Designing an antibody Fv against CsgE

How does an antibody grip a surface that is part charged, part aromatic and part bare backbone? That is the problem posed by this site on CsgE, a curli production assembly/transport protein from Salinibacter ruber, where a strand runs beside a helical face bearing lysine, arginine and aromatic rings.

Target sequence: MKKGISVAGLIIDRTHSVIGRDFQDAFNDHWTEPEGVSSFTIRIDEQPLPQFGSKIQVSVEGTTLFQAQLRPEYQRIRKAARQAAARTRYYLQEFYEPREVY

Starting Fv: VH: QVQLVQSGAEVAKPGTSVKLSCKASGYTFTSYFMQWVKQRPGQGLEWIGTIIPNNGNTGYAQKFQGKATLTADKSSKTVYMHLSSLASEDSAVYYCARPSSDYASSMDYWGQGTSVTVSS VL: DIVMTQSHLSMSTSLGDPVSITCKASQDIIDILAWYQQKPGQSPRRLIYSADLRDIGVPDRFTGSGAGTDFTFTISSVQAEDLAVYYCQQYLSFPTTFGGGTKLEIK

Structures and outcomes here are computed rather than measured, so each shift in binding reflects how a model judges the variant's interface. HC and LC mark the binder's heavy and light chains, each numbered sequentially, and residues without a prefix belong to the target. Every trial starts from the template, the best design so far.

1. LC F94, in CDR-L3, rests against target E94 and F95. Should we expect LC F94N to keep, gain or lose binding? Prediction: likely to lose binding. The variant has no reliable pose, but a small polar amide probably cannot replace the ring's broad packing surface.

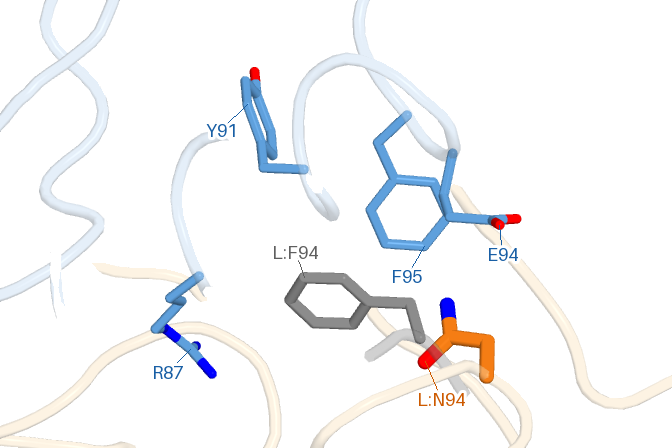
LC F94N is laid onto the template's pose, with the old side chain gray, the new one orange and target R87, Y91, E94 and F95 blue. The close-ups each come from a single predicted structure, whose polar contacts are dashed; some don't hold up in repeat predictions, and the text doesn't count them.

2. HC N54, in CDR-H2, hydrogen-bonds to the backbone of target E61. Would HC N54R make the binder better? Prediction: probably not; it looks worse. The model cannot place this variant with confidence. Arginine may be too long to reproduce asparagine's close backbone contact.

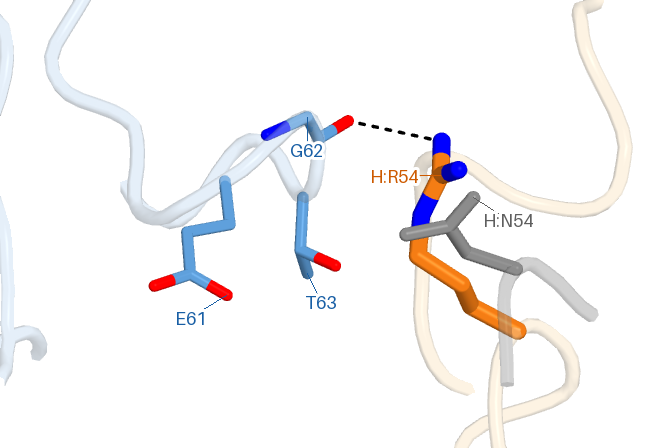
HC N54R is shown beside target E61, G62 and T63.

3. LC D31, in CDR-L1, lies against target K79 and forms salt bridges with K79 and R82. Does LC D31E improve complementarity at the interface? Prediction: yes, modelled binding improves, and the change enters the template. The longer glutamate still lies against K79, yet both salt bridges disappear, so the contacts do not explain the gain.

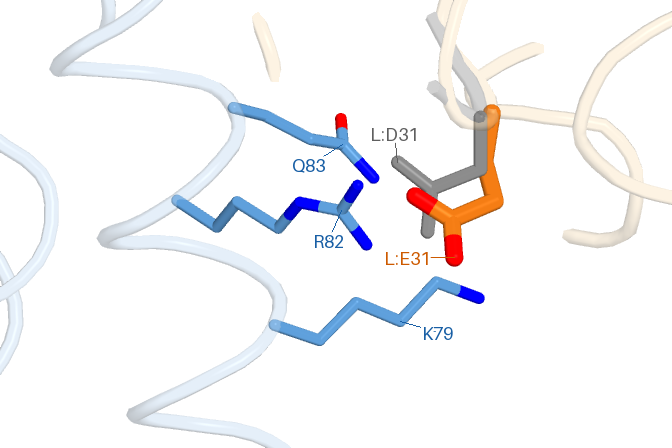
LC D31E is shown with target K79, R82 and Q83.

4. HC G59, in CDR-H2, grazes target F95, while HC D102, in CDR-H3, brushes Q67. Is HC G59I/D102H likely to harm binding? Prediction: yes, likely very harmful. No dependable pose emerges. Added bulk near F95 or the loss of a carboxylate could be responsible, but we cannot separate the two changes.

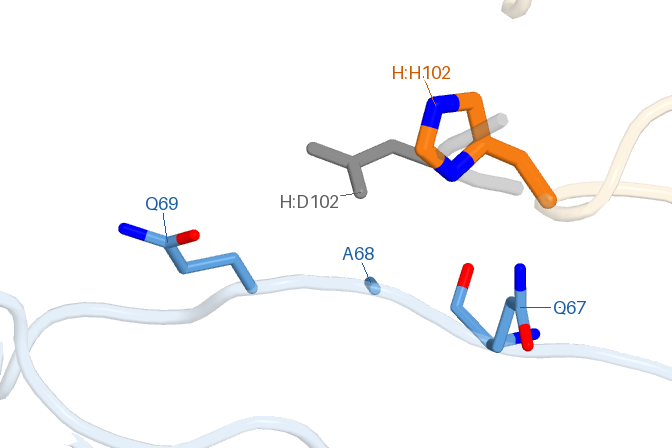
HC D102H is laid onto the template's pose near target Q67, A68 and Q69.

5. In the present template, LC F94 contacts target R87, E94 and F95, and its backbone hydrogen-bonds to E94. Quickly now, does LC F94D bind the target better? Prediction: no, it is expected to bind far worse. Its placement is uncertain, but aspartate removes the ring and plausibly sets a negative charge against target E94.

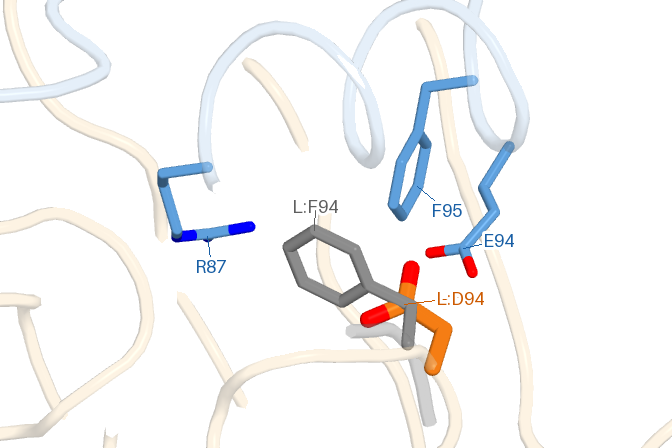
LC F94D is laid onto the template's pose near target R87, E94 and F95.

6. Take the same ring, against target R87, E94 and F95, and consider a positive charge. Will LC F94R keep, gain or lose binding? Prediction: likely to lose a great deal. Again there is no trustworthy pose. With an amide and both charges faring poorly, the likely common cause is lost aromatic packing.

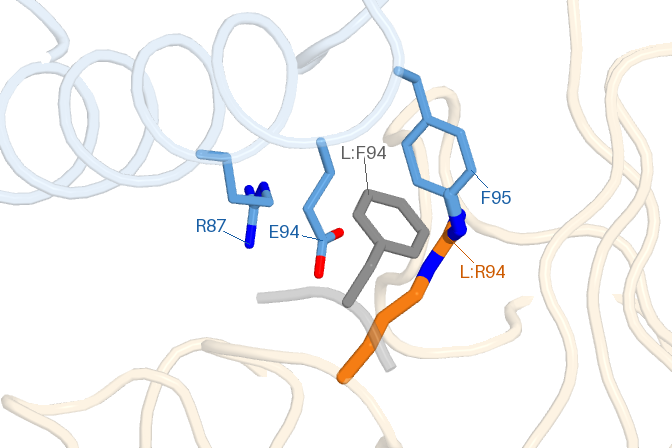
LC F94R is shown with target R87, E94 and F95.

7. In CDR-H3, HC A104 only skims target Q67, while HC S105 hydrogen-bonds to R87 and the backbone of L65. Would HC A104G/S105G make a better binder? Prediction: probably, yes, and both changes join the template. The backbone of HC G104 now bonds to R87, which HC G105 hardly reaches. Nearby, HC S101 gains packing and hydrogen bonds with Q67, including a backbone pairing. Glycine's flexibility may let the loop settle along the strand, though neither change can be credited alone.

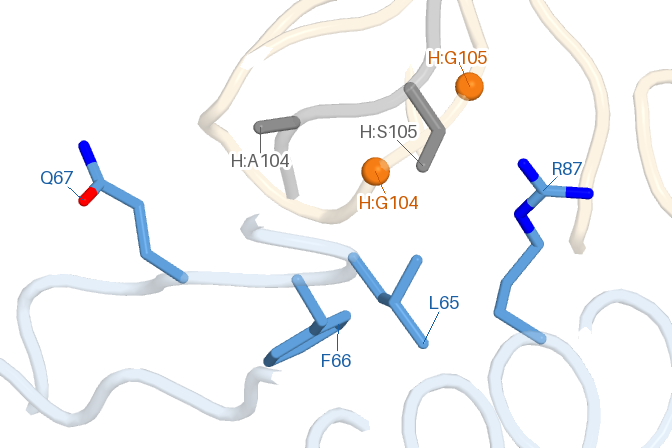
HC A104G/S105G is shown with target L65, F66, Q67 and R87.

8. LC I32, in CDR-L1, sits against target Q83 and R87. Does LC I32F improve the fit? Prediction: no, computed binding worsens sharply. The model finds no convincing arrangement, perhaps because a rigid ring needs more room than the helix leaves here.

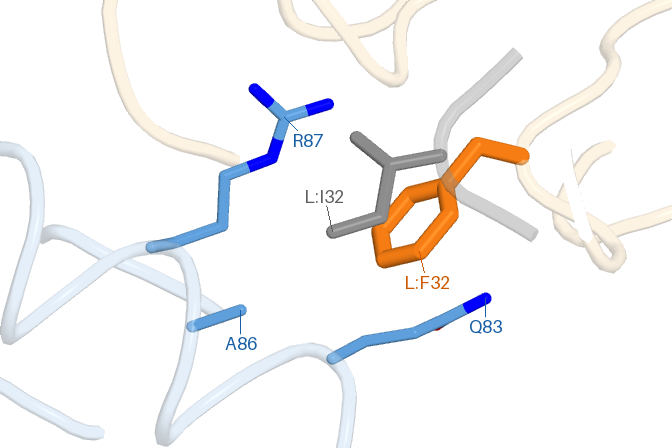
LC I32F is shown with target Q83, A86 and R87.

9. HC I52, in CDR-H2, touches target Y91 and F95, and LC L92, in CDR-L3, touches A86 and Y90. Is HC I52F/LC L92I likely to hurt binding? Prediction: yes, likely severely. The pose is unresolved. Both changes preserve hydrophobicity, which suggests a problem of shape at either position or both.

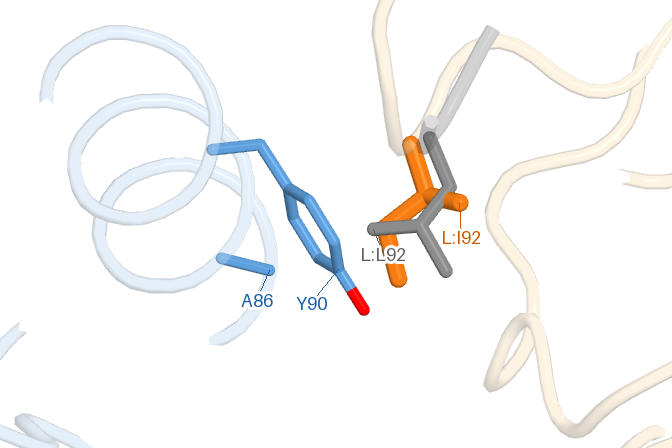
LC L92I is shown with target A86 and Y90.

10. LC E31 leans on target K79. At a glance, does LC E31H bind better? Prediction: no, it is expected to bind worse. Histidine keeps K79 and adds packing and a hydrogen bond with Q83, which HC Y103 also engages, while LC D52 loses its salt bridge to R76. Giving up negative charge beside this basic patch may outweigh the added contacts.

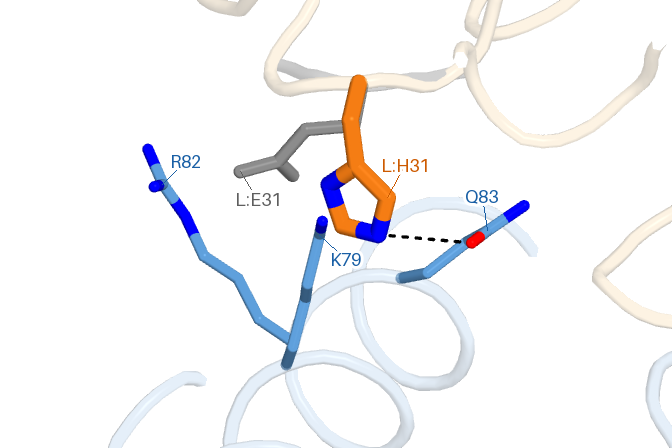
LC E31H is shown with target K79, R82 and Q83.

11. HC S101 touches target Q67 and hydrogen-bonds to it through both side chain and backbone. Do you expect HC S101I to keep, gain or lose binding? Prediction: likely to gain binding, so this becomes the template. Isoleucine retains the backbone pairing and spreads across T64, F66 and Q67. HC D102 also comes against Q67, although LC L92 and LC S93 let go of Y90. Covering more of the strand probably repays the lost hydroxyl bond.

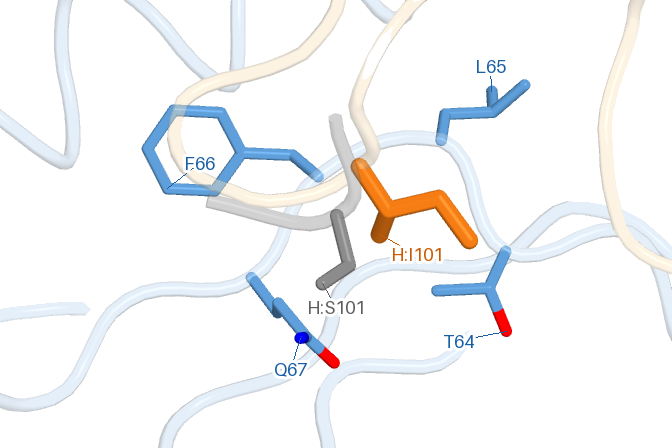
HC S101I is shown with target T64, L65, F66 and Q67.

12. HC I101 now covers target T64, F66 and Q67. Would HC I101R improve the binder? Prediction: probably not; it looks unchanged, and isoleucine stays. Arginine keeps T64, Q67 and the backbone pairing but loses F66, and HC D102 stops packing against Q67. Gains elsewhere include a salt bridge from LC D28 to R82. Arginine's long hydrocarbon stem may stand in for isoleucine.

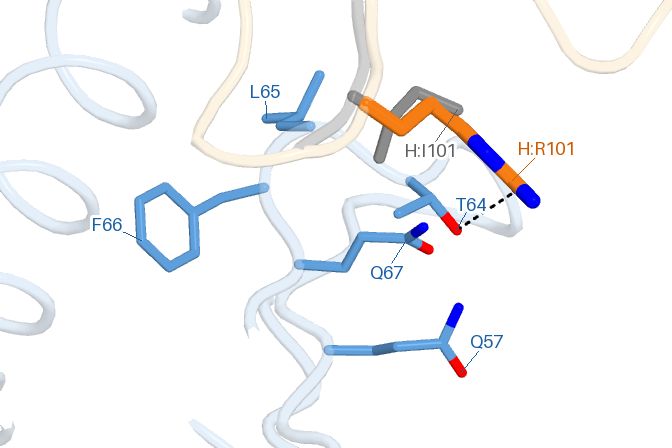
HC I101R is shown with target Q57, T64, L65, F66 and Q67.

13. LC F94 currently nestles among target Y90, E94 and F95. Does LC F94Y improve complementarity? Prediction: no, modelled binding is about the same, and the template stands. Tyrosine preserves that packing and adds a hydrogen bond to R87. This supports the inference that the ring matters most, with the new bond perhaps only repaying the hydroxyl's removal from water.

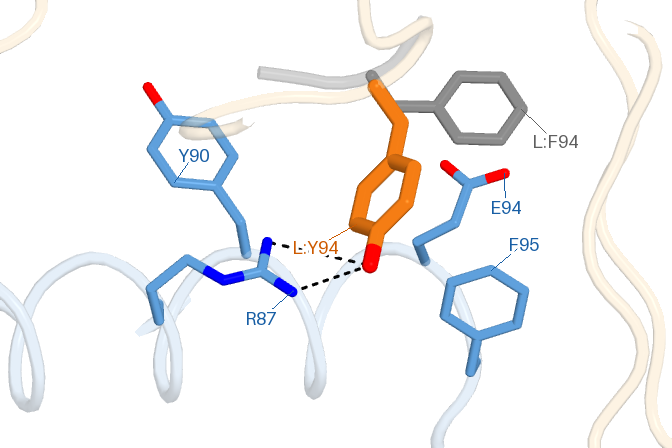
LC F94Y is shown with target R87, Y90, E94 and F95.

14. LC S50, in CDR-L2, hydrogen-bonds to target Q83 and, through its backbone, to K79. Is LC S50D likely to damage binding? Prediction: yes, likely by a wide margin. Aspartate keeps the Q83 bond and forms a salt bridge with R76, while LC D28 and LC E31 gain bridges too. However, the backbone bond to K79 goes, as does CDR-H3 packing from HC I101 to F66, HC D102 to Q67 and HC Y103 to A80. Accommodating the carboxylate may shift the Fv and loosen that loop.

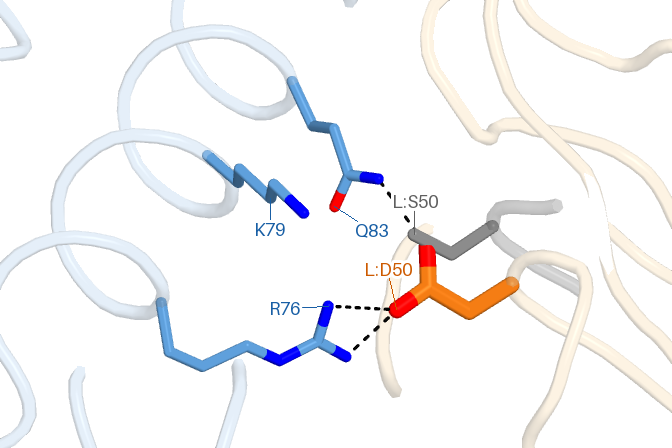
LC S50D is shown with target R76, K79 and Q83.

15. LC D52, also in CDR-L2, forms salt bridges with target R76 and K79. On first instinct, does LC D52T bind better? Prediction: no, computed binding stays about the same, and aspartate remains. Threonine makes no lasting target contact, while LC D28 gains a bridge to R82. That may compensate, or the original bridges may contribute little.

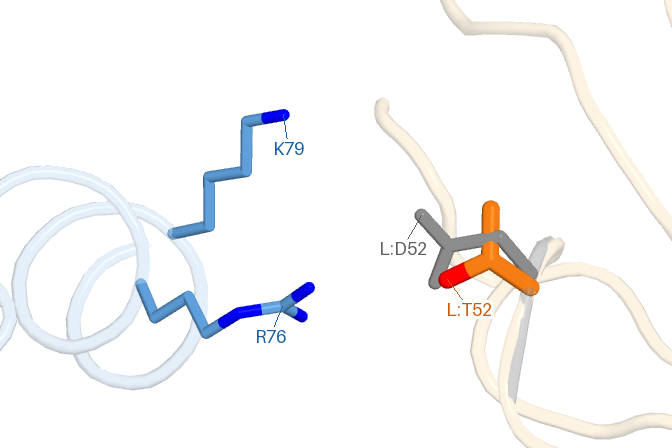
LC D52T is shown with target R76 and K79.

16. LC L92 now makes only glancing contact with target A86, R87 and Y90. Should LC L92W keep, gain or lose binding? Prediction: likely to keep it, leaving the template as it is. Tryptophan settles against A86 alone, so much of its large ring probably goes unused.

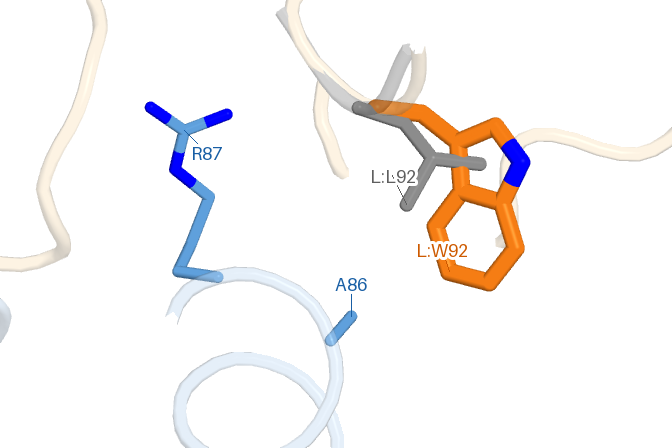
LC L92W is shown with target A86 and R87.

The best design carries HC S101I/A104G/S105G and LC D31E. Its interface is confidently modelled, and it is predicted to bind far better than the starting Fv.

Final Fv: VH: QVQLVQSGAEVAKPGTSVKLSCKASGYTFTSYFMQWVKQRPGQGLEWIGTIIPNNGNTGYAQKFQGKATLTADKSSKTVYMHLSSLASEDSAVYYCARPSIDYGGSMDYWGQGTSVTVSS VL: DIVMTQSHLSMSTSLGDPVSITCKASQDIIEILAWYQQKPGQSPRRLIYSADLRDIGVPDRFTGSGAGTDFTFTISSVQAEDLAVYYCQQYLSFPTTFGGGTKLEIK

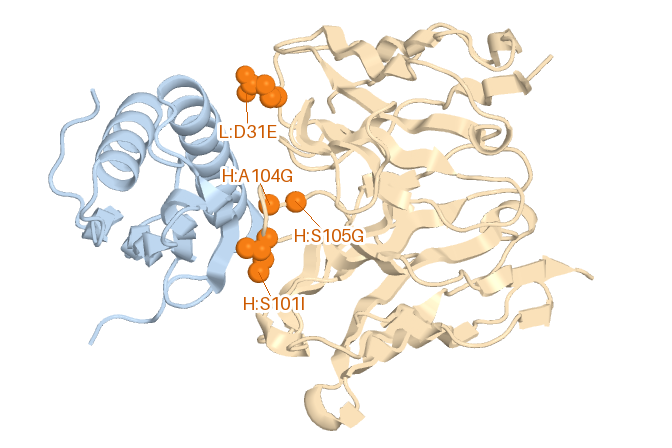
The final complex shows the target in pale blue and the binder in pale orange, with side chains that differ from the start as orange spheres.

So what does this target want? Along its strand, the predictions favor a CDR-H3 that pairs backbones with Q67 through HC I101 and HC Y103. They prefer a side chain with ample packing surface at HC 101, either isoleucine or arginine, and glycines together at HC 104 and 105. At the target's aromatic patch, they favor phenylalanine or tyrosine at LC 94, while HC F33, HC T50 and HC I52 supply further packing on Y91 or F95. Along the basic helix, they favor glutamate at LC 31, isoleucine at LC 32 and serine at LC 50, with some latitude at LC 52 and LC 92.

The predictions argue against losing the ring at LC 94, adding one at LC 32, or placing arginine at HC 54 or histidine at LC 31. They also disfavor HC G59I/D102H and HC I52F/LC L92I as pairs. Finally, aspartate at LC 50 warns against chasing charge on this basic surface, since extra salt bridges can accompany a much poorer predicted fit.